Client: Which surface of the target, the ribosome maturation factor RimP from Bacillota, does this 64-residue minibinder cover?

The target is MNRQELTNKINEIVIANEMELVEVKIQSKTNPIIEIIIFKKEGVSLDDCTQISRAVESEINLDEYFPNNYNLEVASPGLDRKLTTLDDYRRNLGNKIEIKLYSKVNNQKDYVGTLEDYDEEKIYLKVEDNVLEIETNNIAIMRQYIDFGR

The starting binder is MSRSREELVEEAKRKIKELQEANGDKYIYRIRIVTLKETGNLRIIADKYDPELGTEEYVIFEDE

Folding the sequences together gives this model.
């Protein structure tokens, strides 16, 4: 089974439907789950997920890749998704994020702030009135900050 | 199954709206759609994000 070929086909479909593919996760189990994670700047709706699900089933012969059983899943990124790539950073520019560091910066290992900028070596996190430069290799965990008390 | 996929999706949208209105900002929901190959059935799942417990699955709709 060529997972890269399948991912490329899914990516073409997602782009043709004016969305961005975040990731295709495939677990090689007895009942594989094909998880397609999509992104839109304005947010992913249920209709968007349905549209991608139907397009994938119509345009890709999934039985060629999974001759037995499988489940097809389409969703937006989970709010607890670990942010690890430059694309993850780009999608979260201007968003509130939380990070946990391997080594302390300003005597702290945990920060919540707004992701203002990034490059391959650093992120720039606004915490209150200050901008912290955090080396990406010092980031143990980065994810979207979830404010449940709003 | 007697209802079309479109009808199921519209029902799920109403339930999501009701959940959001009832809970305000207490919970955040992420919606997933799952198609089961063996049956062709549709599952619409809301992942409820609880501030203390994290993610919890909540099945909004499932074909019978």
């Amino acid at each position: 089974m060529n997972r890269q070929e399948l991912t490329n086909k899914i990516n073409e479909i997602v782009i043709a439907n004016e969305m961005e593919l975040v990731e295709v996760k495939i677990q090689s189990k007895t009942n594989p789950i094909i998880e397609i994670i999509i992104f839109k700047k304005e947010g992913v709706s249920l209709d968007d997920c349905t549209q991608i699900s139907r397009a994938v089933e119509s345009e890709i012969n999934l039985d060629e890749y999974f001759p037995n059983n499988y489940n097809l899943e389409v969703a937006s990124p989970g709010l607890d998704r670990k942010l690890t790539t430059l694309d993850d950073y780009r999608r979260n520019l201007g968003n509130k994020i939380e990070i946990k560091l391997y080594s302390k910066v300003n005597n702290q290992k945990d920060y919540v702030g707004t992701l203002e900028d990034y490059d391959e070596e650093k992120i720039y996190l606004k915490v209150e009135d200050n901008v912290l430069e955090i080396e990406t290799n010092n980031i143990a965990i980065m994810r979207q900050y979830i404010d449940f008390g709003r | 199954m007697s209802r079309s996929r479109e009808e199921l999706v519209e029902e799920a949208k109403r339930k999501i709206k009701e959940l959001q209105e009832a809970n305000g900002d207490k919970y955040i929901y992420r919606i997933r759609i799952v198609t089961l190959k063996e049956t062709g059935n549709l599952r619409i799942i809301a992942d409820k994000y609880d501030p203390e417990l994290g993610t919890e699955e909540y099945v909004i709709f499932e074909d019978e």

Consultant: It covers an exposed strand, the neighbouring helix and nearby loops. The binder's first strand pairs with the target's through backbone hydrogen bonds to target Tyr70, Leu72 and Val74. All structures and binding effects here are computed estimates, not measurements. Each mutant is compared with the parent, the best design so far. Edited residues are the binder's, and the partners they touch are the target's.

Client: Ile31 rests on target Leu46, while Thr35 hydrogen-bonds to Ser53 and pairs with Leu72. Do Ile31→Trp and Thr35→Ile hold the target more firmly?

Consultant: Yes, more firmly, by prediction, and this mutant becomes the parent. Trp31 only grazes the patch around target Leu46. Ile35 gives up the Ser53 bond but keeps the backbone pairing and lies against Glu57 and Leu72. Added nonpolar contact may help, though neither edit is tested alone.

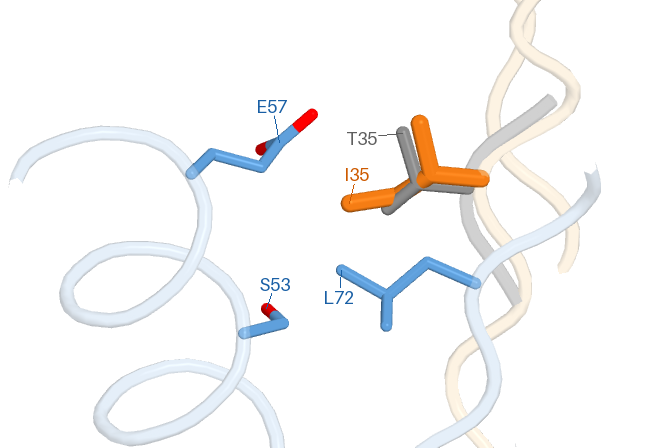
Thr35→Ile beside target Ser53, Glu57 and Leu72, with the old side chain gray, the new one orange and target residues blue. Dashes in these pictures mark polar contacts in a single prediction; the description keeps to bonds found in a majority of the models.

Client: Assess Ile28→Leu with Arg30→Met. Ile28 touches target Ile146 and Phe148; Arg30 forms a salt bridge with Glu35 and hydrogen-bonds to the Ser76 backbone.

Consultant: Likely to lose affinity. Leu28 keeps its partners and adds Leu79, but Met30 touches only Leu79. Methionine probably cannot satisfy this loop's polar groups.

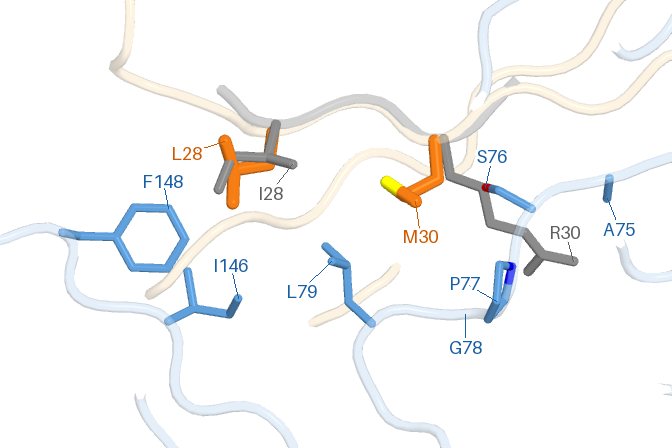
Ile28→Leu and Arg30→Met near target Ser76, Leu79, Ile146 and Phe148.

Client: Would Arg30→Gln with Glu38→Ile be a stronger or weaker candidate? Arg30 has those same partners, and Glu38 hydrogen-bonds to target Asn69.

Consultant: Weaker, the prediction suggests. Gln30 exchanges the salt bridge for hydrogen bonds to Ser76 and the backbone of Pro77 and Leu79. Ile38 merely leans on Asn69, so the lost polar contacts there may be the cost.

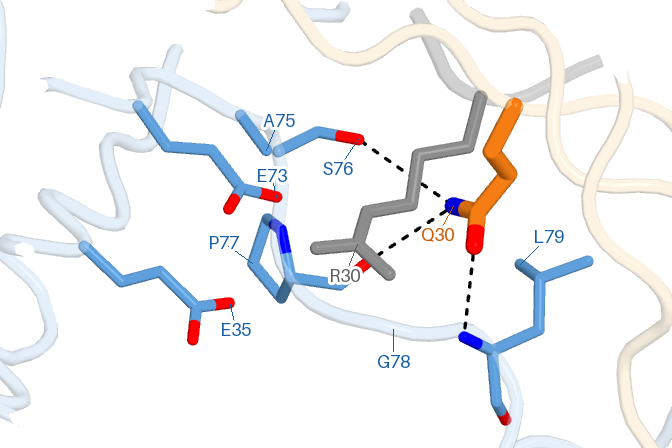
Arg30→Gln near target Glu35, Ser76, Pro77 and Leu79.

Client: Helix residue Lys13 forms a salt bridge with target Asp47, and Ile35 touches Glu57 and Leu72. Do Lys13→Gly and Ile35→Ala impair binding?

Consultant: Yes, predicted binding is impaired. The salt bridge disappears and Ala35 retains only its backbone bond. Glycine may also loosen the helix.

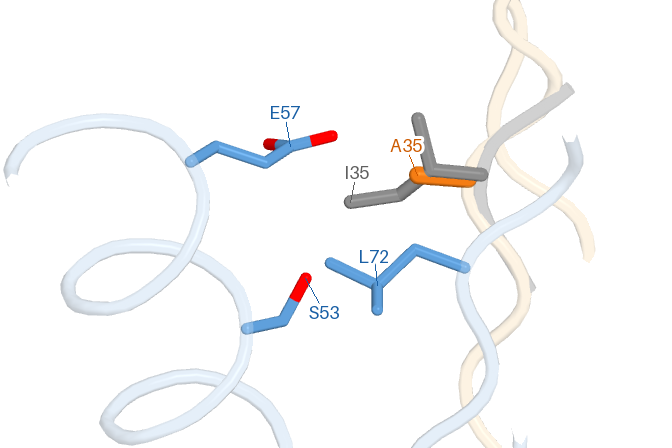
Ile35→Ala near target Ser53, Glu57 and Leu72.

Client: Val9 brushes target Thr50, while Lys37 pairs its charge with Asp63 and its backbone with Tyr70. Is the grip firmer with Val9→Pro and Lys37→Tyr?

Consultant: No, it is predicted to be far less firm, and no reliable bound arrangement emerges. Proline could disrupt the helix, and tyrosine cannot supply the positive charge.

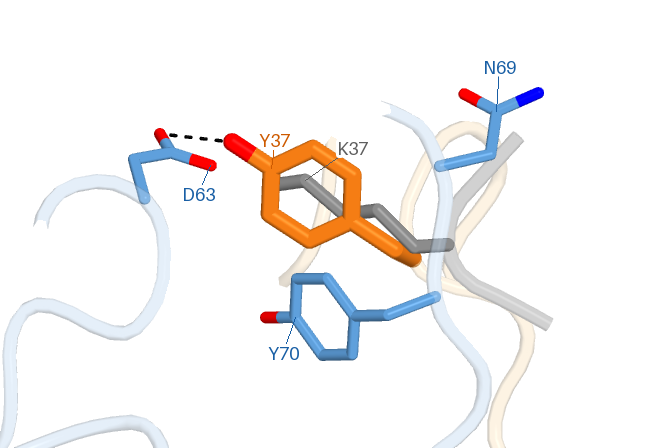
Lys37→Tyr near target Asp63, Asn69 and Tyr70.

Client: Arg5 and Arg32 form salt bridges with target Glu57 and Glu73, respectively. Do Arg5→Leu and Arg32→Val gain or lose affinity?

Consultant: A loss is expected. Leu5 lies against Thr50 and Arg54, and Val32 against Glu73 and Ala75, but these contacts apparently don't repay two lost charge pairs.

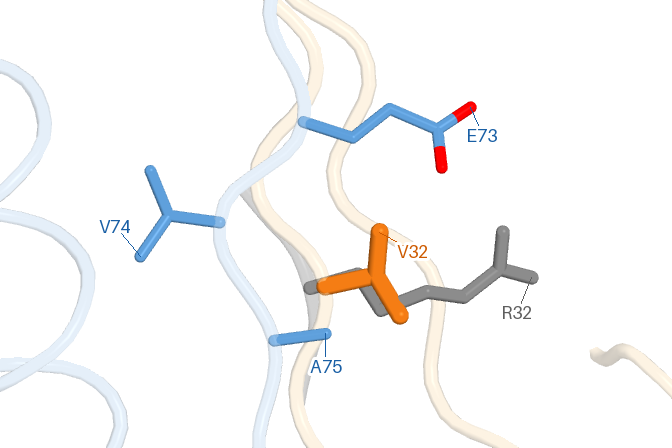
Arg32→Val near target Glu73, Val74 and Ala75.

Client: How does Arg30→Gln with Gly54→Asp rate as a candidate? Arg30 still engages target Glu35 and the Ser76 loop; Gly54 has no lasting partner.

Consultant: Much stronger, by prediction, so this is the new parent. Gln30 again bonds to Ser76, Pro77 and Leu79, its neutral amide seemingly suiting the loop backbone. Binder Trp31 settles against target Ser45 and Leu46, while binder Arg32 loses its Glu73 salt bridge. Asp54 makes no consistent contact. The earlier Gln30 mutant differs at both 38 and 54, so the credit cannot be divided.

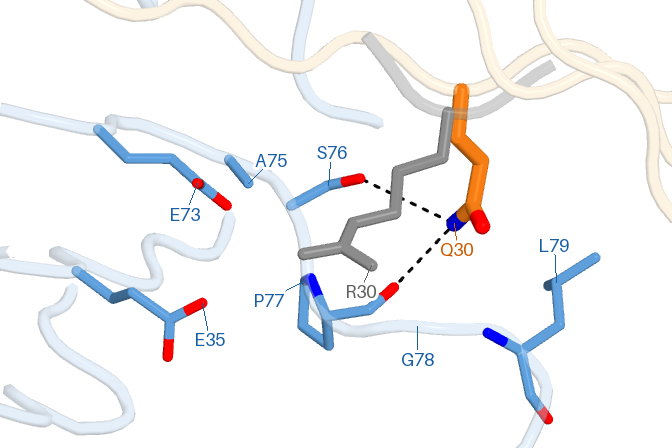
Arg30→Gln beside target Glu35 and the loop from Ser76 to Leu79.

Client: Tyr29 has no regular partner, and Val34 touches target Asn71 and Glu73. Do Tyr29→Met and Val34→Ile harm binding?

Consultant: Yes, severely, as modelled. Met29 reaches Leu79 and Ile34 keeps only Glu73. Binder Gln30 loses its bonds to Pro77 and Leu79, suggesting that the strand shifts.

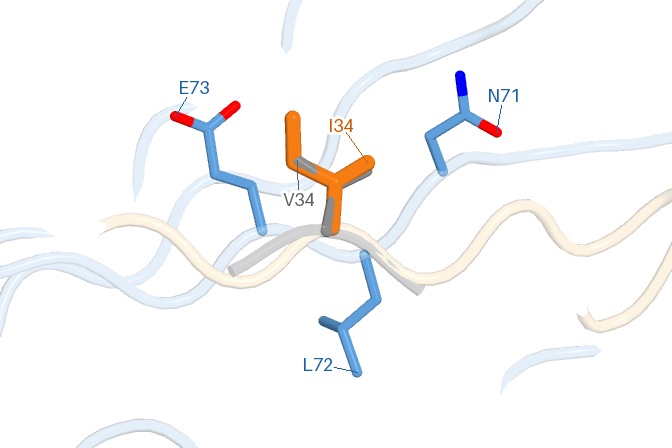
Val34→Ile near target Asn71, Leu72 and Glu73.

Client: Tyr27 makes no stable contact, while Lys37 engages target Asp63, Tyr70 and Asn71. Do Tyr27→Phe and Lys37→Met tighten the hold?

Consultant: No, the computed hold is far looser. Phe27 finds no partner either. Met37 keeps the Tyr70 pairing but loses the salt bridge, so a long side chain without the charge seems insufficient.

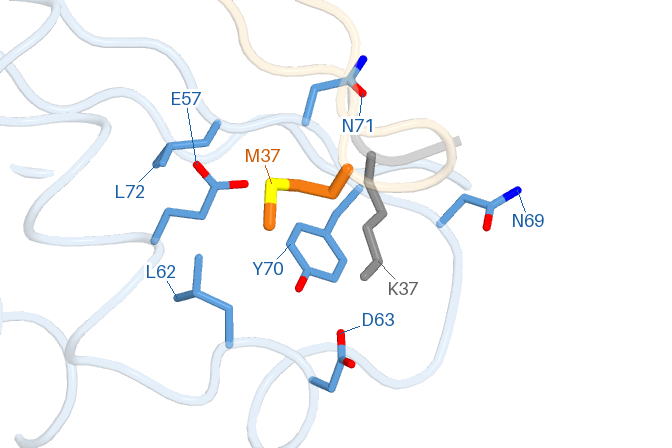
Lys37→Met near target Asp63, Tyr70 and Asn71.

Client: Assess Tyr29→Met with Tyr49→Phe. Of the two, only Tyr49 consistently touches the target, at Leu79 and Ile146.

Consultant: Likely to lose a great deal of affinity. The complex cannot be modelled with confidence, so contacts offer no explanation.

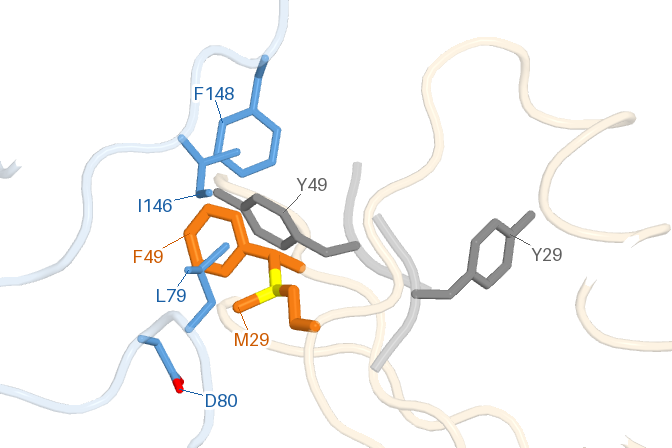
Tyr29→Met and Tyr49→Phe near target Leu79, Asp80, Ile146 and Phe148.

Client: And Tyr29→Met with Pro51→Ala, where Pro51 sits against target Ile146 and Phe148: stronger or weaker?

Consultant: Much weaker, it seems from the prediction. Ala51 keeps only Phe148, Met29 has no firm partner, and binder Trp31 loses its hold on Ser45 and Leu46. Every Met29 mutant so far fares badly, so Tyr29 may support the binder's own fold.

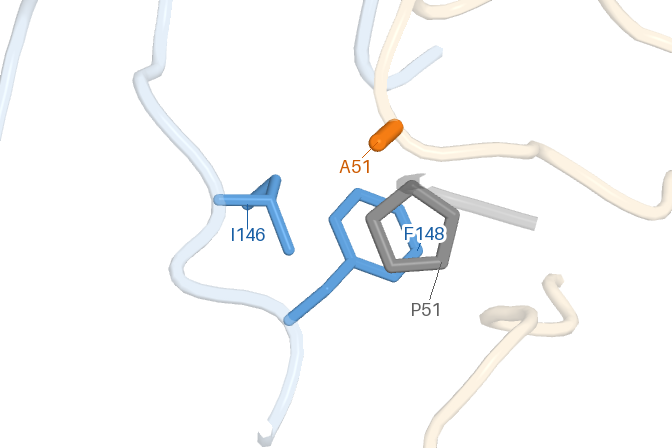
Pro51→Ala near target Ile146 and Phe148.

Client: Ile33 nestles against target Cys49, Thr50 and Val74, and Glu38's backbone bonds to Asn69. Do Ile33→Val and Glu38→Gly impair binding?

Consultant: Yes, impairment is predicted. Val33 keeps its backbone bond to Val74 but no longer packs against it, and Gly38 hardly meets Asn69. An underfilled pocket and a floppier loop are both plausible causes.

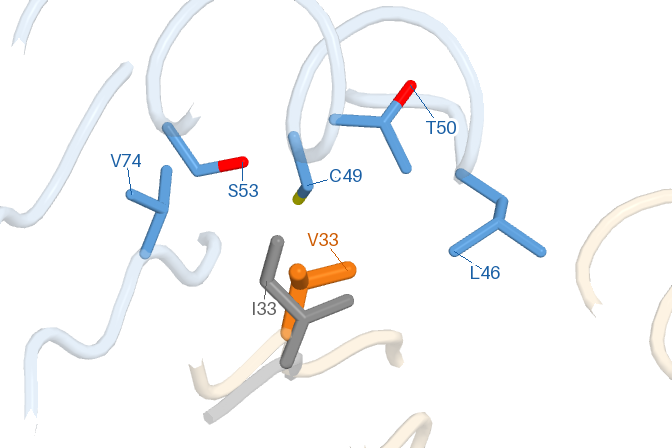
Ile33→Val near target Cys49, Thr50 and Val74.

Client: I'm curious whether Tyr27→Phe with Pro51→Ala binds more firmly. Tyr27 has no consistent partner, and Pro51 covers target Ile146 and Phe148.

Consultant: No, less firmly, as computed. Phe27 just skims Phe148, and both Ala51 and binder Tyr49 lose Ile146. Proline's ring may help position this loop over the hydrophobic patch.

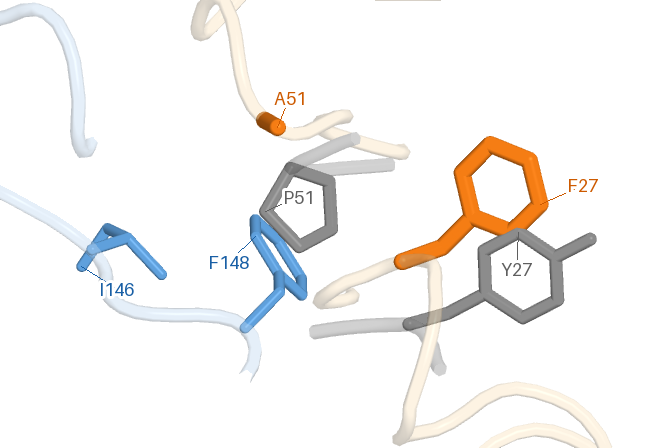
Tyr27→Phe and Pro51→Ala near target Ile146 and Phe148.

Client: Arg5 pairs with target Glu57, and Ile44 touches Leu46. What happens to affinity with Arg5→Gln and Ile44→Tyr?

Consultant: It is expected to fall sharply, and the binder finds no convincing placement. Glutamine lacks the charge and tyrosine may crowd Leu46, but both ideas are conjecture.

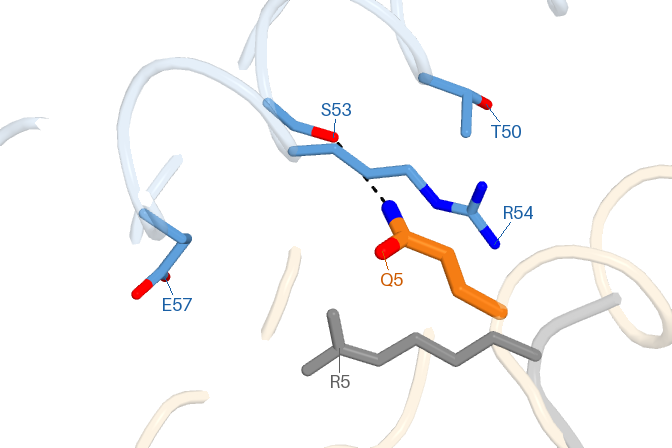
Arg5→Gln near target Thr50, Ser53, Arg54 and Glu57.

Client: Would Ile33→Val with Lys37→Glu be stronger or weaker? The old residues touch target Val74 and Asp63, among others.

Consultant: Far weaker, by prediction. Val33 again loses its packing with Val74, and Glu37 puts a negative charge near Asp63. Repulsion may explain why this fares worse than the earlier Val33 mutant.

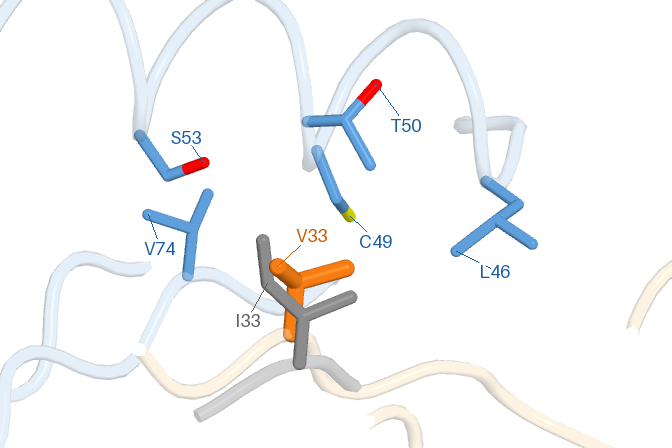
Ile33→Val near target Leu46, Cys49, Thr50 and Val74.

Client: Do Lys37→Met and Pro51→Ser hurt binding? They replace the partner of target Asp63 and the ring against Ile146 and Phe148.

Consultant: Yes, predicted binding suffers greatly. Met37 touches Glu57 and Tyr70 without a salt bridge, and Ser51 keeps only Phe148. Both ends of the interface probably loosen.

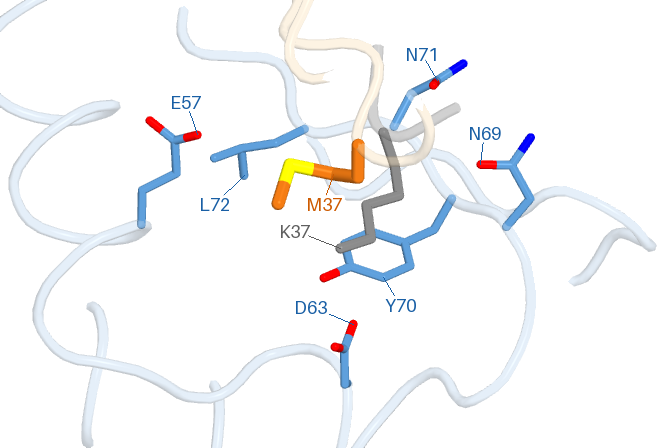
Lys37→Met near target Glu57, Asp63 and Tyr70.

Client: Lys37 holds target Asp63 and Tyr70, whereas Leu53 has no lasting contact. Do Lys37→Phe and Leu53→Met bind more firmly?

Consultant: No, far less firmly in the prediction, which yields no trustworthy complex. As with tyrosine, an uncharged ring may be a poor neighbour for Asp63.

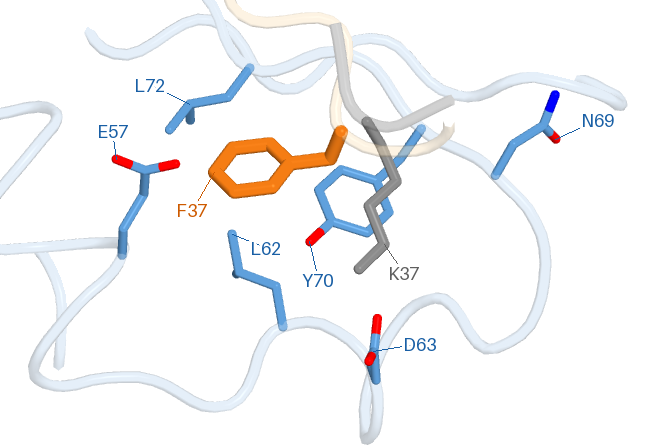
Lys37→Phe near target Asp63, Asn69 and Tyr70.

Client: Assess Lys37→Met with Leu53→Ile, starting from those same contacts.

Consultant: Likely to lose much affinity. Ile53 remains without a partner, and Met37 rests on target Tyr70, having lost both the salt bridge and the backbone bonds. The missing charge is a plausible common thread at position 37.

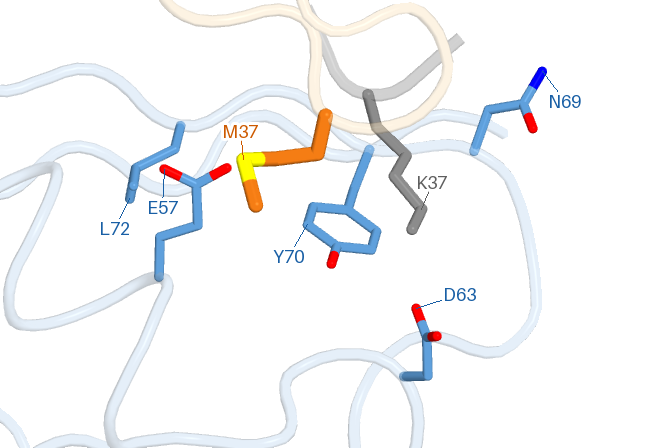
Lys37→Met near target Asp63, Tyr70 and Leu72.

Client: Arg32 lies on target Ala75, and Pro51 on Ile146 and Phe148. Is Arg32→Lys with Pro51→Ser a stronger or weaker candidate?

Consultant: Much weaker, as modelled. Lys32 preserves the Ala75 contact, but Ser51 and binder Tyr49 both lose Ile146. That casts suspicion on the small polar serine, without clearing the lysine.

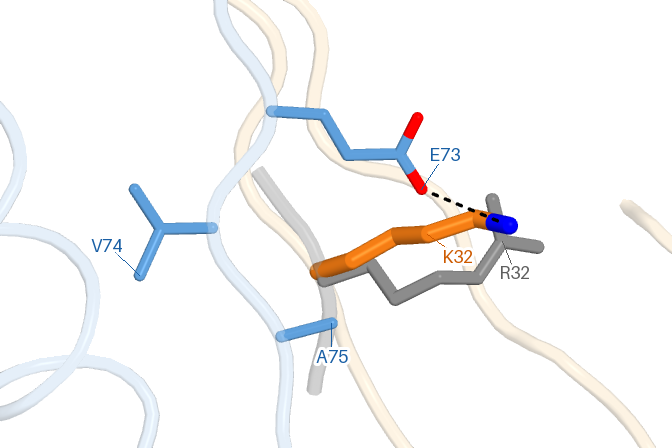
Arg32→Lys near target Glu73, Val74 and Ala75.

Client: Which design comes out best overall?

Consultant: The one carrying Arg30→Gln, Trp at 31 from Ile31→Trp, Thr35→Ile and Gly54→Asp. It has a confidently modelled interface and is predicted to bind far better than the start.

Its sequence is MSRSREELVEEAKRKIKELQEANGDKYIYQWRIVILKETGNLRIIADKYDPELDTEEYVIFEDE

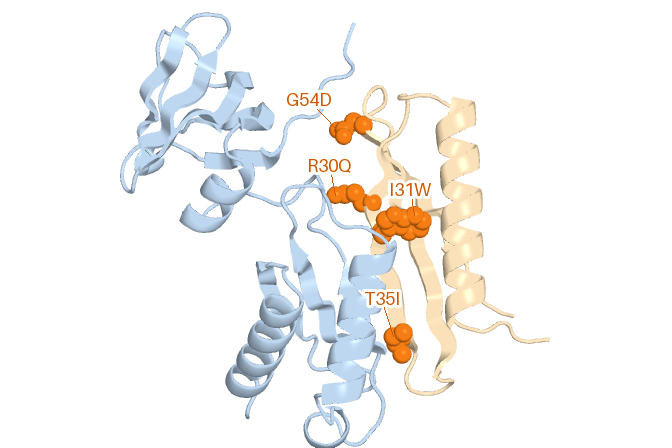
The whole final complex, with the target pale blue, the binder pale orange and side chains that differ from the start as orange spheres.

Client: So what does this target want from a binder?

Consultant: The predictions favor a strand whose positions 33, 35 and 37 pair with the backbone of target Val74, Leu72 and Tyr70. They favor substantial hydrophobic side chains along it, namely binder Trp31, Ile33 and Ile35, with a neutral hydrogen-bonding Gln30 facing the target's Ser76 loop. Binder Ile28, Tyr49 and Pro51 cover the patch formed by target Leu79, Ile146 and Phe148.

Positive charges suit the acidic sites: binder Lys37 for target Asp63, Lys13 for Asp47 and Arg5 for Glu57. Binder Tyr29 and Asp54 are worth retaining, though contacts don't explain their roles.

Because the edits come in pairs, individual blame is uncertain. Still, the predictions argue against uncharged or acidic residues at 37, smaller ones at 33 and 35, replacing Pro51 or Glu38, and putting proline or glycine into the binder's helix.